Client: My target, the PqqA binding protein from Pseudomonadota, has a largely helical face mixing acidic and greasy side chains. How can a nanobody cover the grease without stranding the charges?

The target is: MVDSTVVGVAAGSVPRFRRGFRFQWEPVQNGYVLLYPEGMVKLNESAGAILREVDGQRSVQDIISALEQAFPEAGSLADDVNEFLQHAREQHWIELS

My starting nanobody is: QVQLQESGGGLVQPGGSLRLSCAASGSISSIYIMGWYRQTPGNQRELVATINFLATADYADSLKGRFTISRENAENTVYLQMNSLKPEDTAIYYCKYEDERYGPDAEPYWGQGTQVTVSS

Folding the sequences together gives this model.
Amino acid sequence: MVDSTVVGVAAGSVPRFRRGFRFQWEPVQNGYVLLYPEGMVKLNESAGAILREVDGQRSVQDIISALEQAFPEAGSLADDVNEFLQHAREQHWIELS
Amino acid sequence: QVQLQESGGGLVQPGGSLRLSCAASGSISSIYIMGWYRQTPGNQRELVATINFLATADYADSLKGRFTISRENAENTVYLQMNSLKPEDTAIYYCKYEDERYGPDAEPYWGQGTQVTVSS
């Protein structure tokens, strides 16, 4: 019997923003946003920090490692980042290849 | 369905220190922001400090240097170390939890509060 509370993304997959989305800092919102032709998604601080590492070239494992090195007091981030990237994929902000 | 348990409040002399703790339980997201707010009678709750799951902290400007927020990953617990306490720090301190997965959910969770009294 397999018992898993986390449906992970593959560690070797490479996230990238879906076509039409642009990730940027927005001073009026005092935060990161995703822009697309018909609107804007306002991002939380945590979403912004993770998505800032998405470049279409680094794997999920590399992104997790970079975040763990940048935020050493956070401890292990693999489960947190995987959960977030799965949600970002479900929201159609990113795709994985 | 998040429950927050604050502790560590009490009576302290000016110049003293206290450490507040807030443990979150229930349907806890792995991606969250937690923090402390305080309230005196007749006033709105004011920000004291927040910390997210990356351990990034933010503070009210007037409290920098005296208060430090930190967290314990394994227990979904945050701490507020309060040093050099002054009578104006007397307030009810509330813990706040927000699921930060992809934007603010409709409603944050608040604890019941813990009284901090700095005697003059």
């Amino acid at each position: 019997m397999v018992d898993s509370t986390v449906v992970g993304v593959a560690a070797g997959s490479v996230p990238r923003f879906r076509r039409g989305f642009r990730f940027q800092w927005e001073p009026v919102q005092n935060g990161y946003v995703l822009l697309y032709p018909e609107g804007m998604v306002k991002l939380n601080e945590s979403a912004g920090a993770i998505l800032r590492e998405v470049d279409g070239q680094r794997s999920v494992q590399d992104i997790i490692s970079a975040l763990e090195q940048a935020f050493p007091e956070a401890g292990s981030l693999a489960d947190d980042v995987n959960e977030f990237l799965q949600h970002a994929r479900e929201q159609h902000w990113i795709e994985l290849s | 369905q998040v429950q927050l348990q604050e502790s560590g409040g009490g009576l302290v002399q000016p110049g003293g220190s206290l450490r507040l703790s807030c443990a979150a339980s229930g349907s806890i997201s792995s991606i969250y922001i937690m923090g402390w707010y305080r309230q005196t009678p007749g006033n709105q709750r004011e920000l004291v400090a927040t910390i997210n799951f990356l351990a990034t902290a933010d503070y009210a400007d007037s409290l920098k240097g005296r208060f430090t927020i930190s967290r314990e990953n394994a227990e979904n617990t945050v701490y507020l170390q309060m040093n050099s306490l002054k009578p104006e720090d007397t307030a009810i301190y509330y813990c706040k939890y927000e699921d930060e997965r992809y934007g603010p959910d409709a409603e944050p969770y608040w604890g019941q509060g813990t009284q901090v009294t700095v005697s003059s």

Consultant: Every effect on binding here is a prediction drawn from modelled structures, with nothing measured. Numbering is sequential along each chain, not an antibody scheme. Swaps are always in the nanobody, and each variant is compared with the parent sequence, the best so far.

Client: The start has no reliable pose, so no contacts to go on. Is binding better with phenylalanines in place of Ile33 in CDR1 and Thr56 in CDR2?

Consultant: No, it's predicted to be worse. The placement stays uncertain, so contacts can't explain why.

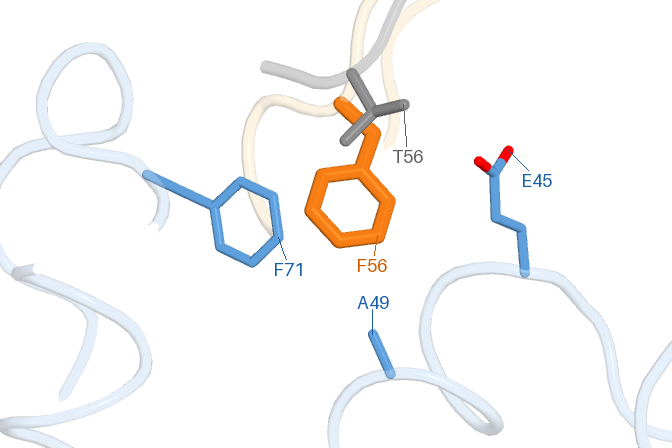
Phenylalanine in place of Thr56 near target Glu45, Ala49 and Phe71, with the old side chain gray, the new orange and target residues blue. Each close-up shows one of several predicted models, with close polar atoms joined by dashes; the text counts only contacts that most of the models share.

Client: Would I regret ordering arginine in place of Tyr102 in CDR3, also without known contacts?

Consultant: Not really; predicted binding is about unchanged. The pose remains unresolved, and the parent stays.

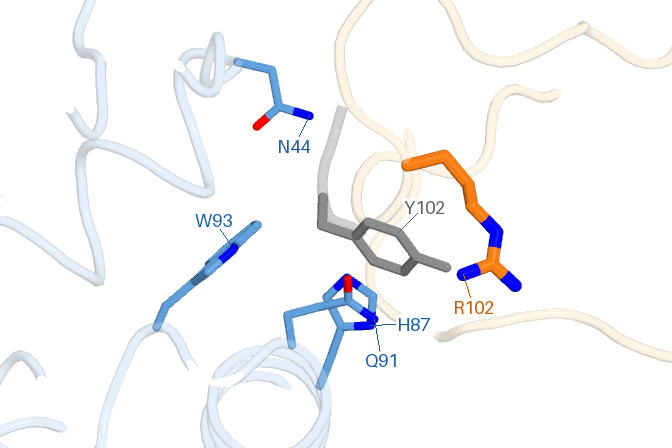
Arginine in place of Tyr102, with target Asn44, His87 and Trp93.

Client: Should I expect a boost from histidine in place of neighboring Gly103?

Consultant: No, expect a decline. There is still no dependable pose to interpret.

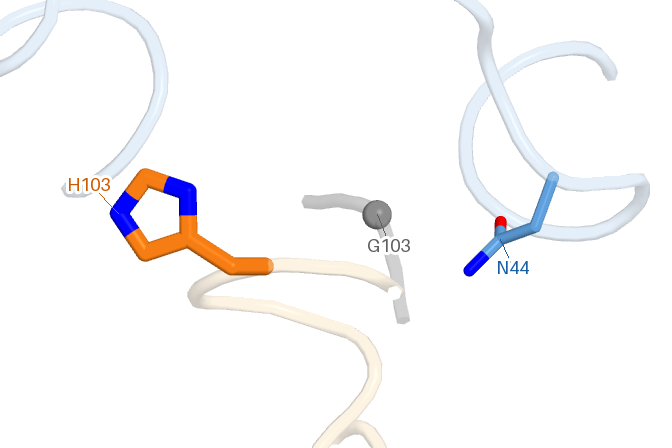
Histidine in place of Gly103, with target Asn44.

Client: Claim: valine in place of Pro104, whose contacts are equally unknown, binds about as well as the parent. True or false?

Consultant: False; it's predicted to bind far better and becomes the parent sequence. A definite pose appears, with Val104 against target Trp93 and its backbone hydrogen-bonded to target Asn44. Proline lacks a backbone NH and restricts the loop, so valine probably frees CDR3 to pair with the target while keeping a hydrophobic side chain.

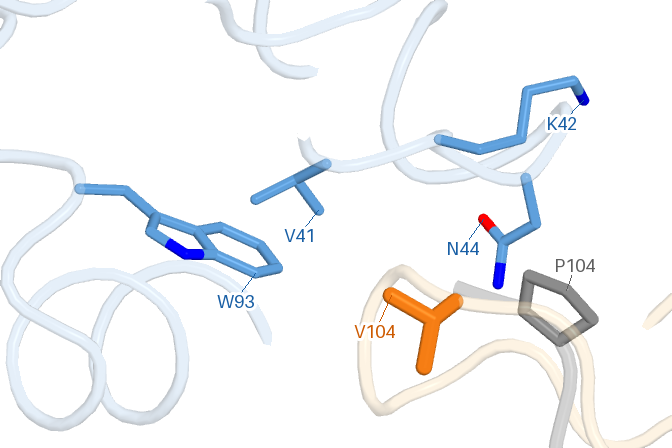
Valine in place of Pro104, the old binder overlaid on the new pose, with target Lys42, Asn44 and Trp93.

Client: Leu54 in CDR2 now rests on target Phe71 and Leu77. Claim: isoleucine in its place makes a better binder. Agree?

Consultant: Disagree; predicted binding is far worse. Ile54 keeps Phe71 but loses Leu77. Binder Ala55 also leaves target Glu73, and binder Arg71 loses its hydrogen bond to target Ala74's backbone. Branching closer to the backbone probably fits this patch poorly.

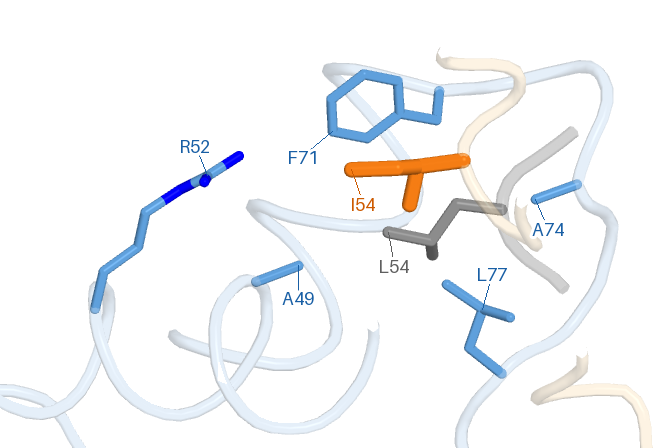
Isoleucine in place of Leu54, with target Phe71, Ala74 and Leu77.

Client: Phe53 nestles among target Ser46, Ile50, Leu77 and Asp80. Is binding better with leucine in its place, or not?

Consultant: Not. It's far worse in the model. Leu53 retains only Leu77 and Asp80, and the pose shifts, breaking binder Ser30's hydrogen bond to Asp80. Leucine seems unable to fill the ring's space.

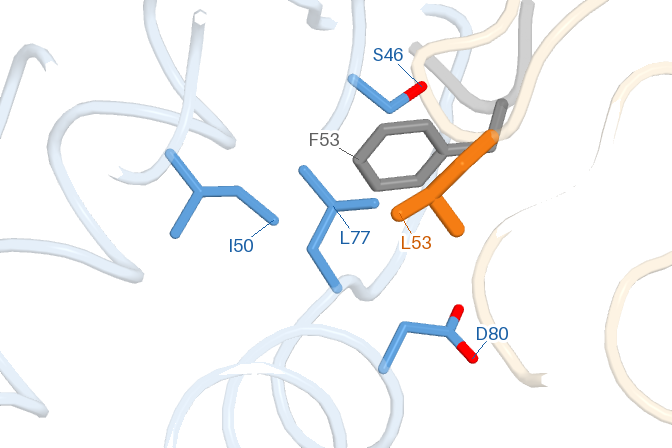
Leucine in place of Phe53, with target Ser46, Ile50, Leu77 and Asp80.

Client: Ile31 in CDR1 lies against target Asp80 and Phe84. Would I regret asparagine in its place, together with isoleucine in place of Leu54, the Phe71 and Leu77 contact?

Consultant: Probably; predicted binding falls sharply and the pose becomes uncertain. The isoleucine is already damaging alone, so asparagine's share is unclear.

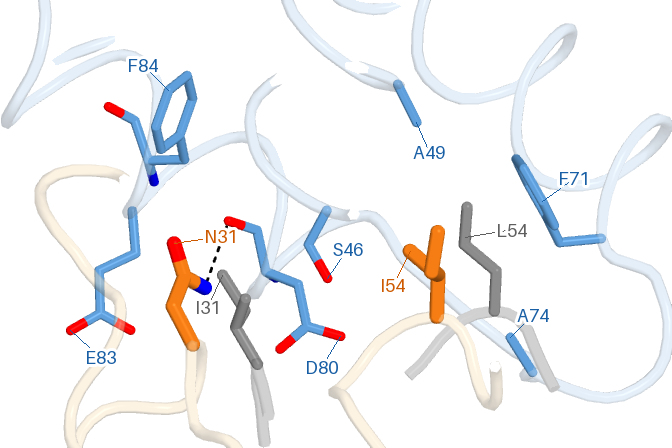
Asparagine in place of Ile31 and isoleucine in place of Leu54, with target Phe71, Asp80 and Phe84.

Client: Ile33 grazes target Glu45, and Arg101 in CDR3 forms a salt bridge with target Glu83. Should I expect a boost from leucine in place of Ile33 plus tyrosine in place of Arg101?

Consultant: No, expect a steep decline. Leu33 finds no lasting partner, Tyr101 leans on target His87, and the salt bridge is gone. The pose shifts, costing hydrogen bonds that include binder Glu100's to target Ser46's backbone. Either swap could be responsible.

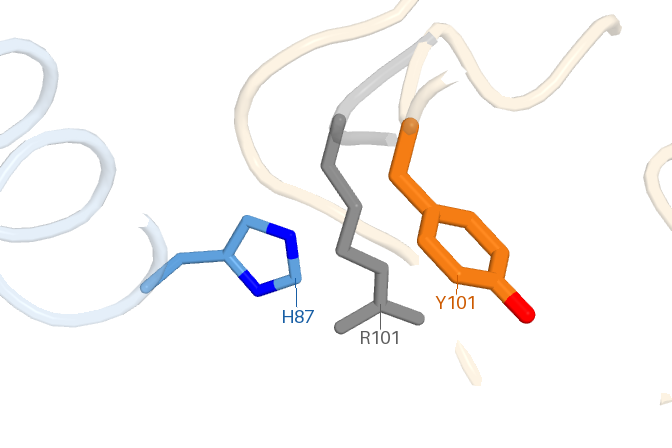
Tyrosine in place of Arg101, the old binder overlaid on the new pose, with target His87.

Client: Ser30 hydrogen-bonds to target Asp80, which Phe53's ring also touches. Claim: asparagine in place of Ser30 with arginine in place of Phe53 binds about like the parent. True or false?

Consultant: False; it's predicted to bind far worse, without a settled pose. A charge beside target Ile50 and Leu77 is plausibly costly, though the swaps aren't separated.

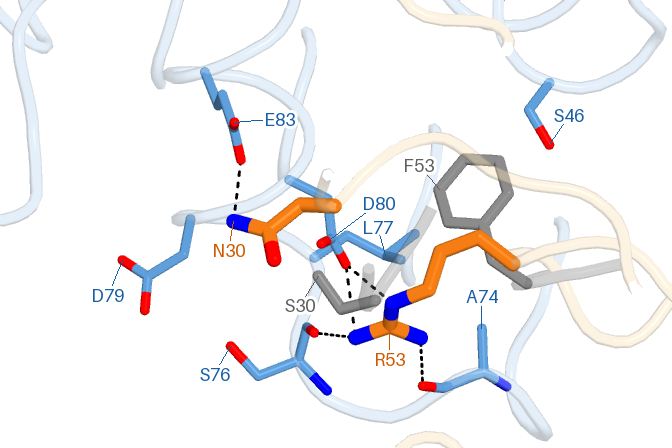
Asparagine in place of Ser30 and arginine in place of Phe53, with target Ser46, Leu77 and Asp80.

Client: Gly103 pairs backbone to backbone with target Asn44. Claim: arginine in its place is a better binder. Agree?

Consultant: Disagree; predicted binding is far worse, and the placement turns unreliable. With histidine also unfavorable, I infer that this position needs glycine's smallness or flexibility.

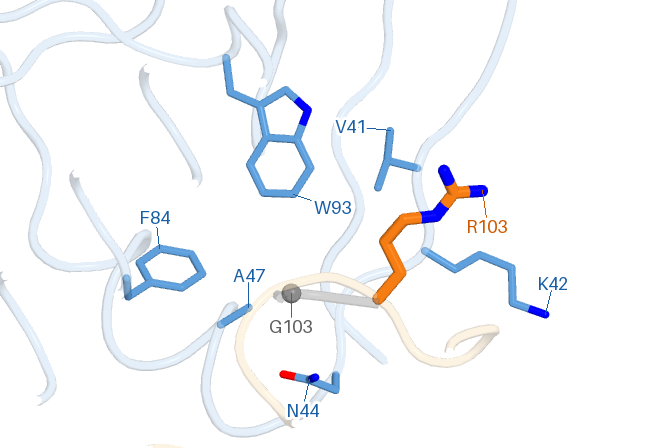
Arginine in place of Gly103, with target Asn44, Phe84 and Trp93.

Client: Asp105 only brushes target Asn44. Is binding better with threonine in its place?

Consultant: No, it's computed to be far worse, with no clear pose. So light a contact doesn't explain that; aspartate may help shape CDR3.

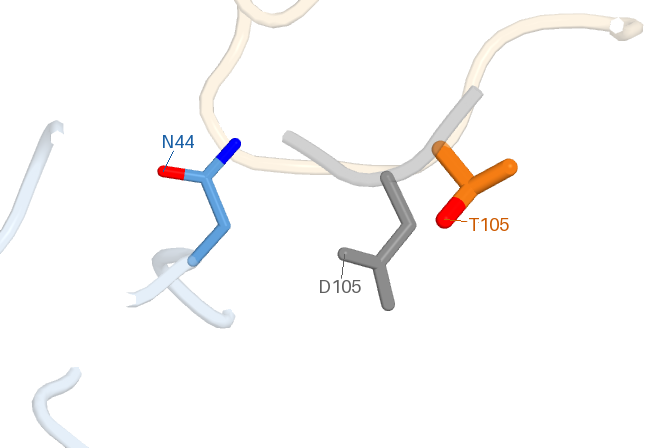
Threonine in place of Asp105, with target Asn44.

Client: Would I regret histidine in place of Phe53, keeping a ring among target Ser46, Ile50, Leu77 and Asp80?

Consultant: Probably; predicted binding drops steeply and the docking becomes doubtful. Histidine is smaller and more polar. Taken with leucine, it suggests this spot needs both size and hydrophobicity.

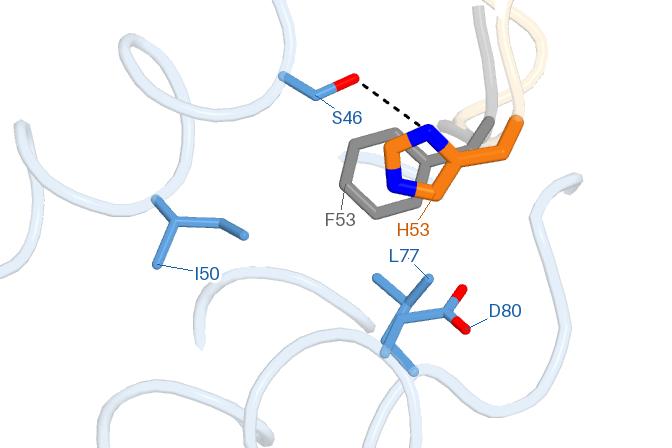
Histidine in place of Phe53, with target Ser46, Ile50, Leu77 and Asp80.

Client: Should I expect a boost from glycine in place of Leu54, over target Phe71 and Leu77?

Consultant: No, expect a decline, though milder than isoleucine's. Gly54 just skims target Phe71 and Ala74, and binder Phe53 loses target Ile50 and Asp80. Leucine apparently steadies its neighbor, and a gap may cost less than a misfitting branch.

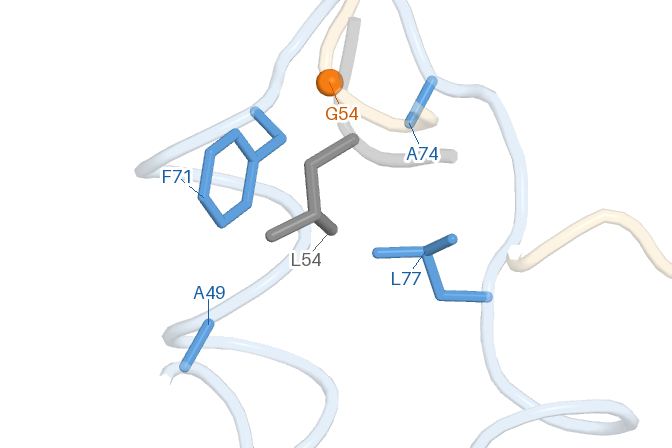
Glycine in place of Leu54, with target Phe71, Ala74 and Leu77.

Client: Claim: tryptophan in place of Arg101, the salt-bridge partner of target Glu83, binds about equally well. True or false?

Consultant: False; it's predicted to bind far worse, and no trustworthy pose remains. Lost charge or a bulky ring could explain it; this variant can't say which.

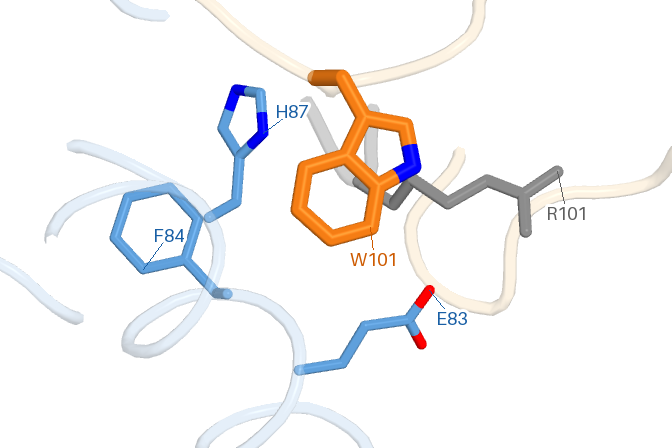
Tryptophan in place of Arg101, with target Glu83, Phe84 and His87.

Client: Tyr102 now rests on target His87 and hydrogen-bonds to it through the backbone. Claim: arginine in its place beats this parent. Agree?

Consultant: Agree; predicted binding improves, and this becomes the parent sequence. Arg102 keeps the same contacts, so they don't explain the gain, though positive charge may suit this acidic face. The swap is neutral before Val104, so it probably needs an established pose to matter.

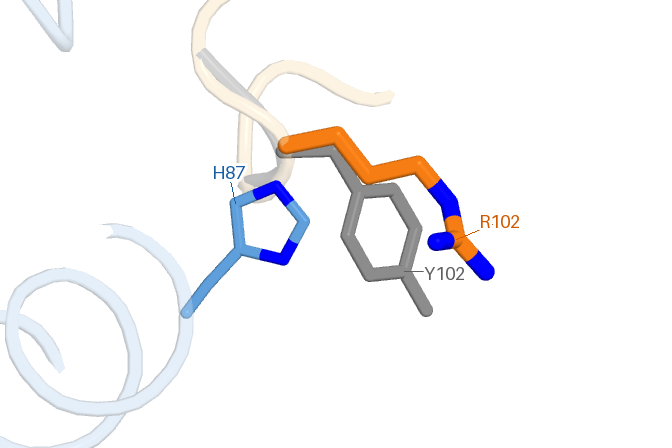
Arginine in place of Tyr102, with target His87.

Client: Ile28 in CDR1 has no consistent contact, and Arg101 still pairs with target Glu83. Is binding better with leucine in place of Ile28 and serine in place of Arg101?

Consultant: Better, yes, by prediction, and both enter the parent sequence. Leu28 has no regular partner either, and Ser101 lightly touches target Phe84 and His87. Binder Ser30 switches its hydrogen bond from target Asp80 to Glu83. Neither swap can be credited alone, but the salt bridge looks dispensable here, suggesting that bulk hurt the aromatic variants.

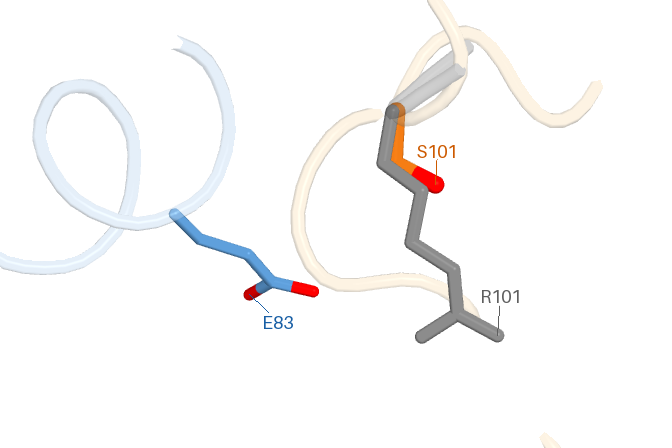
Serine in place of Arg101, with target Glu83.

Client: Glu100 hydrogen-bonds to target Asn44 and Ser46, while Ile33 grazes target Glu45. Would I regret aspartate in place of Glu100 plus threonine in place of Ile33?

Consultant: Probably; predicted binding worsens. Thr33 makes no lasting contact, and Asp100 still bonds to Asn44 and Ser46 but loses the links involving backbone. Binder Asn52 lets go of Glu45, and binder Arg102 loses its bond to target His87. This variant alone can't divide the blame.

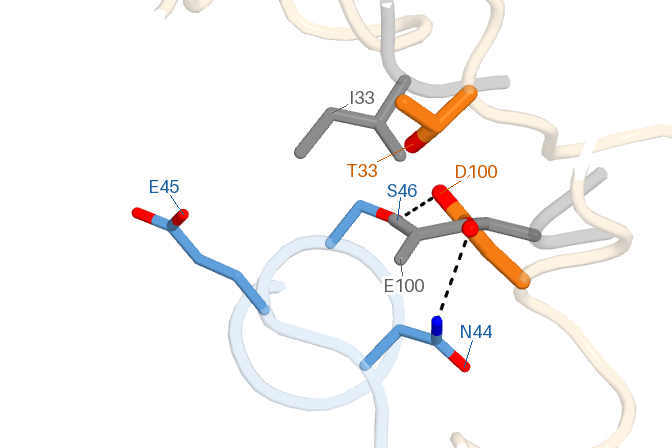
Aspartate in place of Glu100 and threonine in place of Ile33, with target Asn44, Glu45 and Ser46.

Client: Should I expect a boost from aspartate alone in place of Glu100, at target Asn44 and Ser46?

Consultant: No, expect a decline. Asp100 keeps glutamate's contacts, while binder Ile33 settles against target Glu45 and binder Asn52 stops packing there. That explains little, but the shorter side chain may strain to reach the same partners.

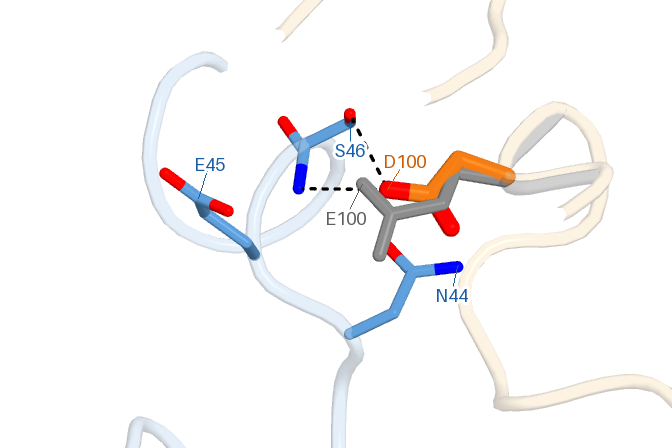
Aspartate in place of Glu100, with target Asn44, Glu45 and Ser46.

Client: Ala55 sits against target Glu73, and Asp99 brushes target Asn44. Claim: glycine in place of Ala55 with lysine in place of Asp99 binds about like the parent. True or false?

Consultant: False; it's predicted to bind far worse, with no credible pose. A looser CDR2 or reversed charge in CDR3 could each contribute.

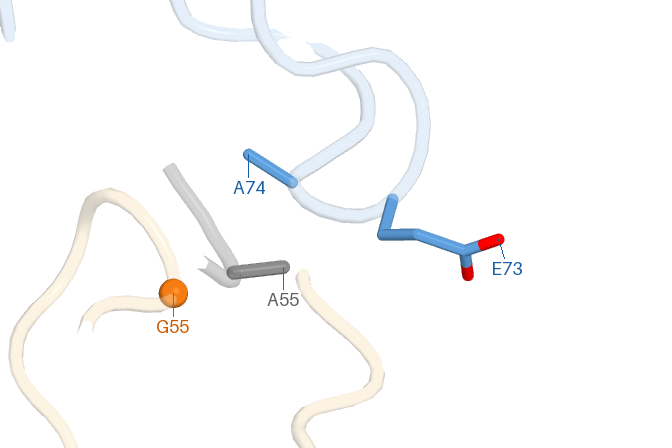
Glycine in place of Ala55, with target Glu73 and Ala74.

Client: Which design comes out best?

Consultant: The one carrying Leu28, Ser101, Arg102 and Val104. It has a confidently modelled interface and is predicted to bind far better than the start.

Its sequence is: QVQLQESGGGLVQPGGSLRLSCAASGSLSSIYIMGWYRQTPGNQRELVATINFLATADYADSLKGRFTISRENAENTVYLQMNSLKPEDTAIYYCKYEDESRGVDAEPYWGQGTQVTVSS

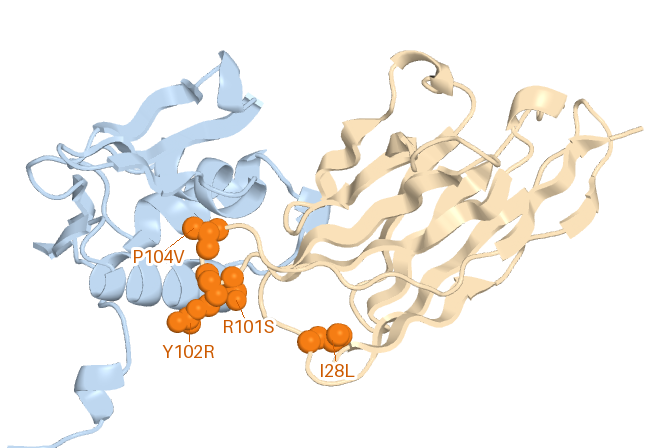
The final complex, target pale blue and binder pale orange, with side chains that differ from the start as orange spheres.

Client: So what does this target want?

Consultant: The predictions favor a CDR3 whose backbone can pair with target Asn44: glycine at 103, then valine at 104 against target Trp93. They prefer glutamate's reach at 100 for target Asn44 and Ser46, arginine at 102 by target His87, and aspartate at 105. Serine suits 101, at least alongside Leu28.

In CDR2, they favor the large hydrophobic ring of Phe53 and the particular shape of Leu54 over target Ile50, Phe71 and Leu77. Around them, binder Ser30 and Asn52 hydrogen-bond to target Glu83 and Glu45, while binder Ile31 and Ala55 rest on target Asp80 and Glu73.

They argue against proline at 104, bulk at 103, aromatics at 101, and assuming that a similar side chain will do at 53, 54 or 100.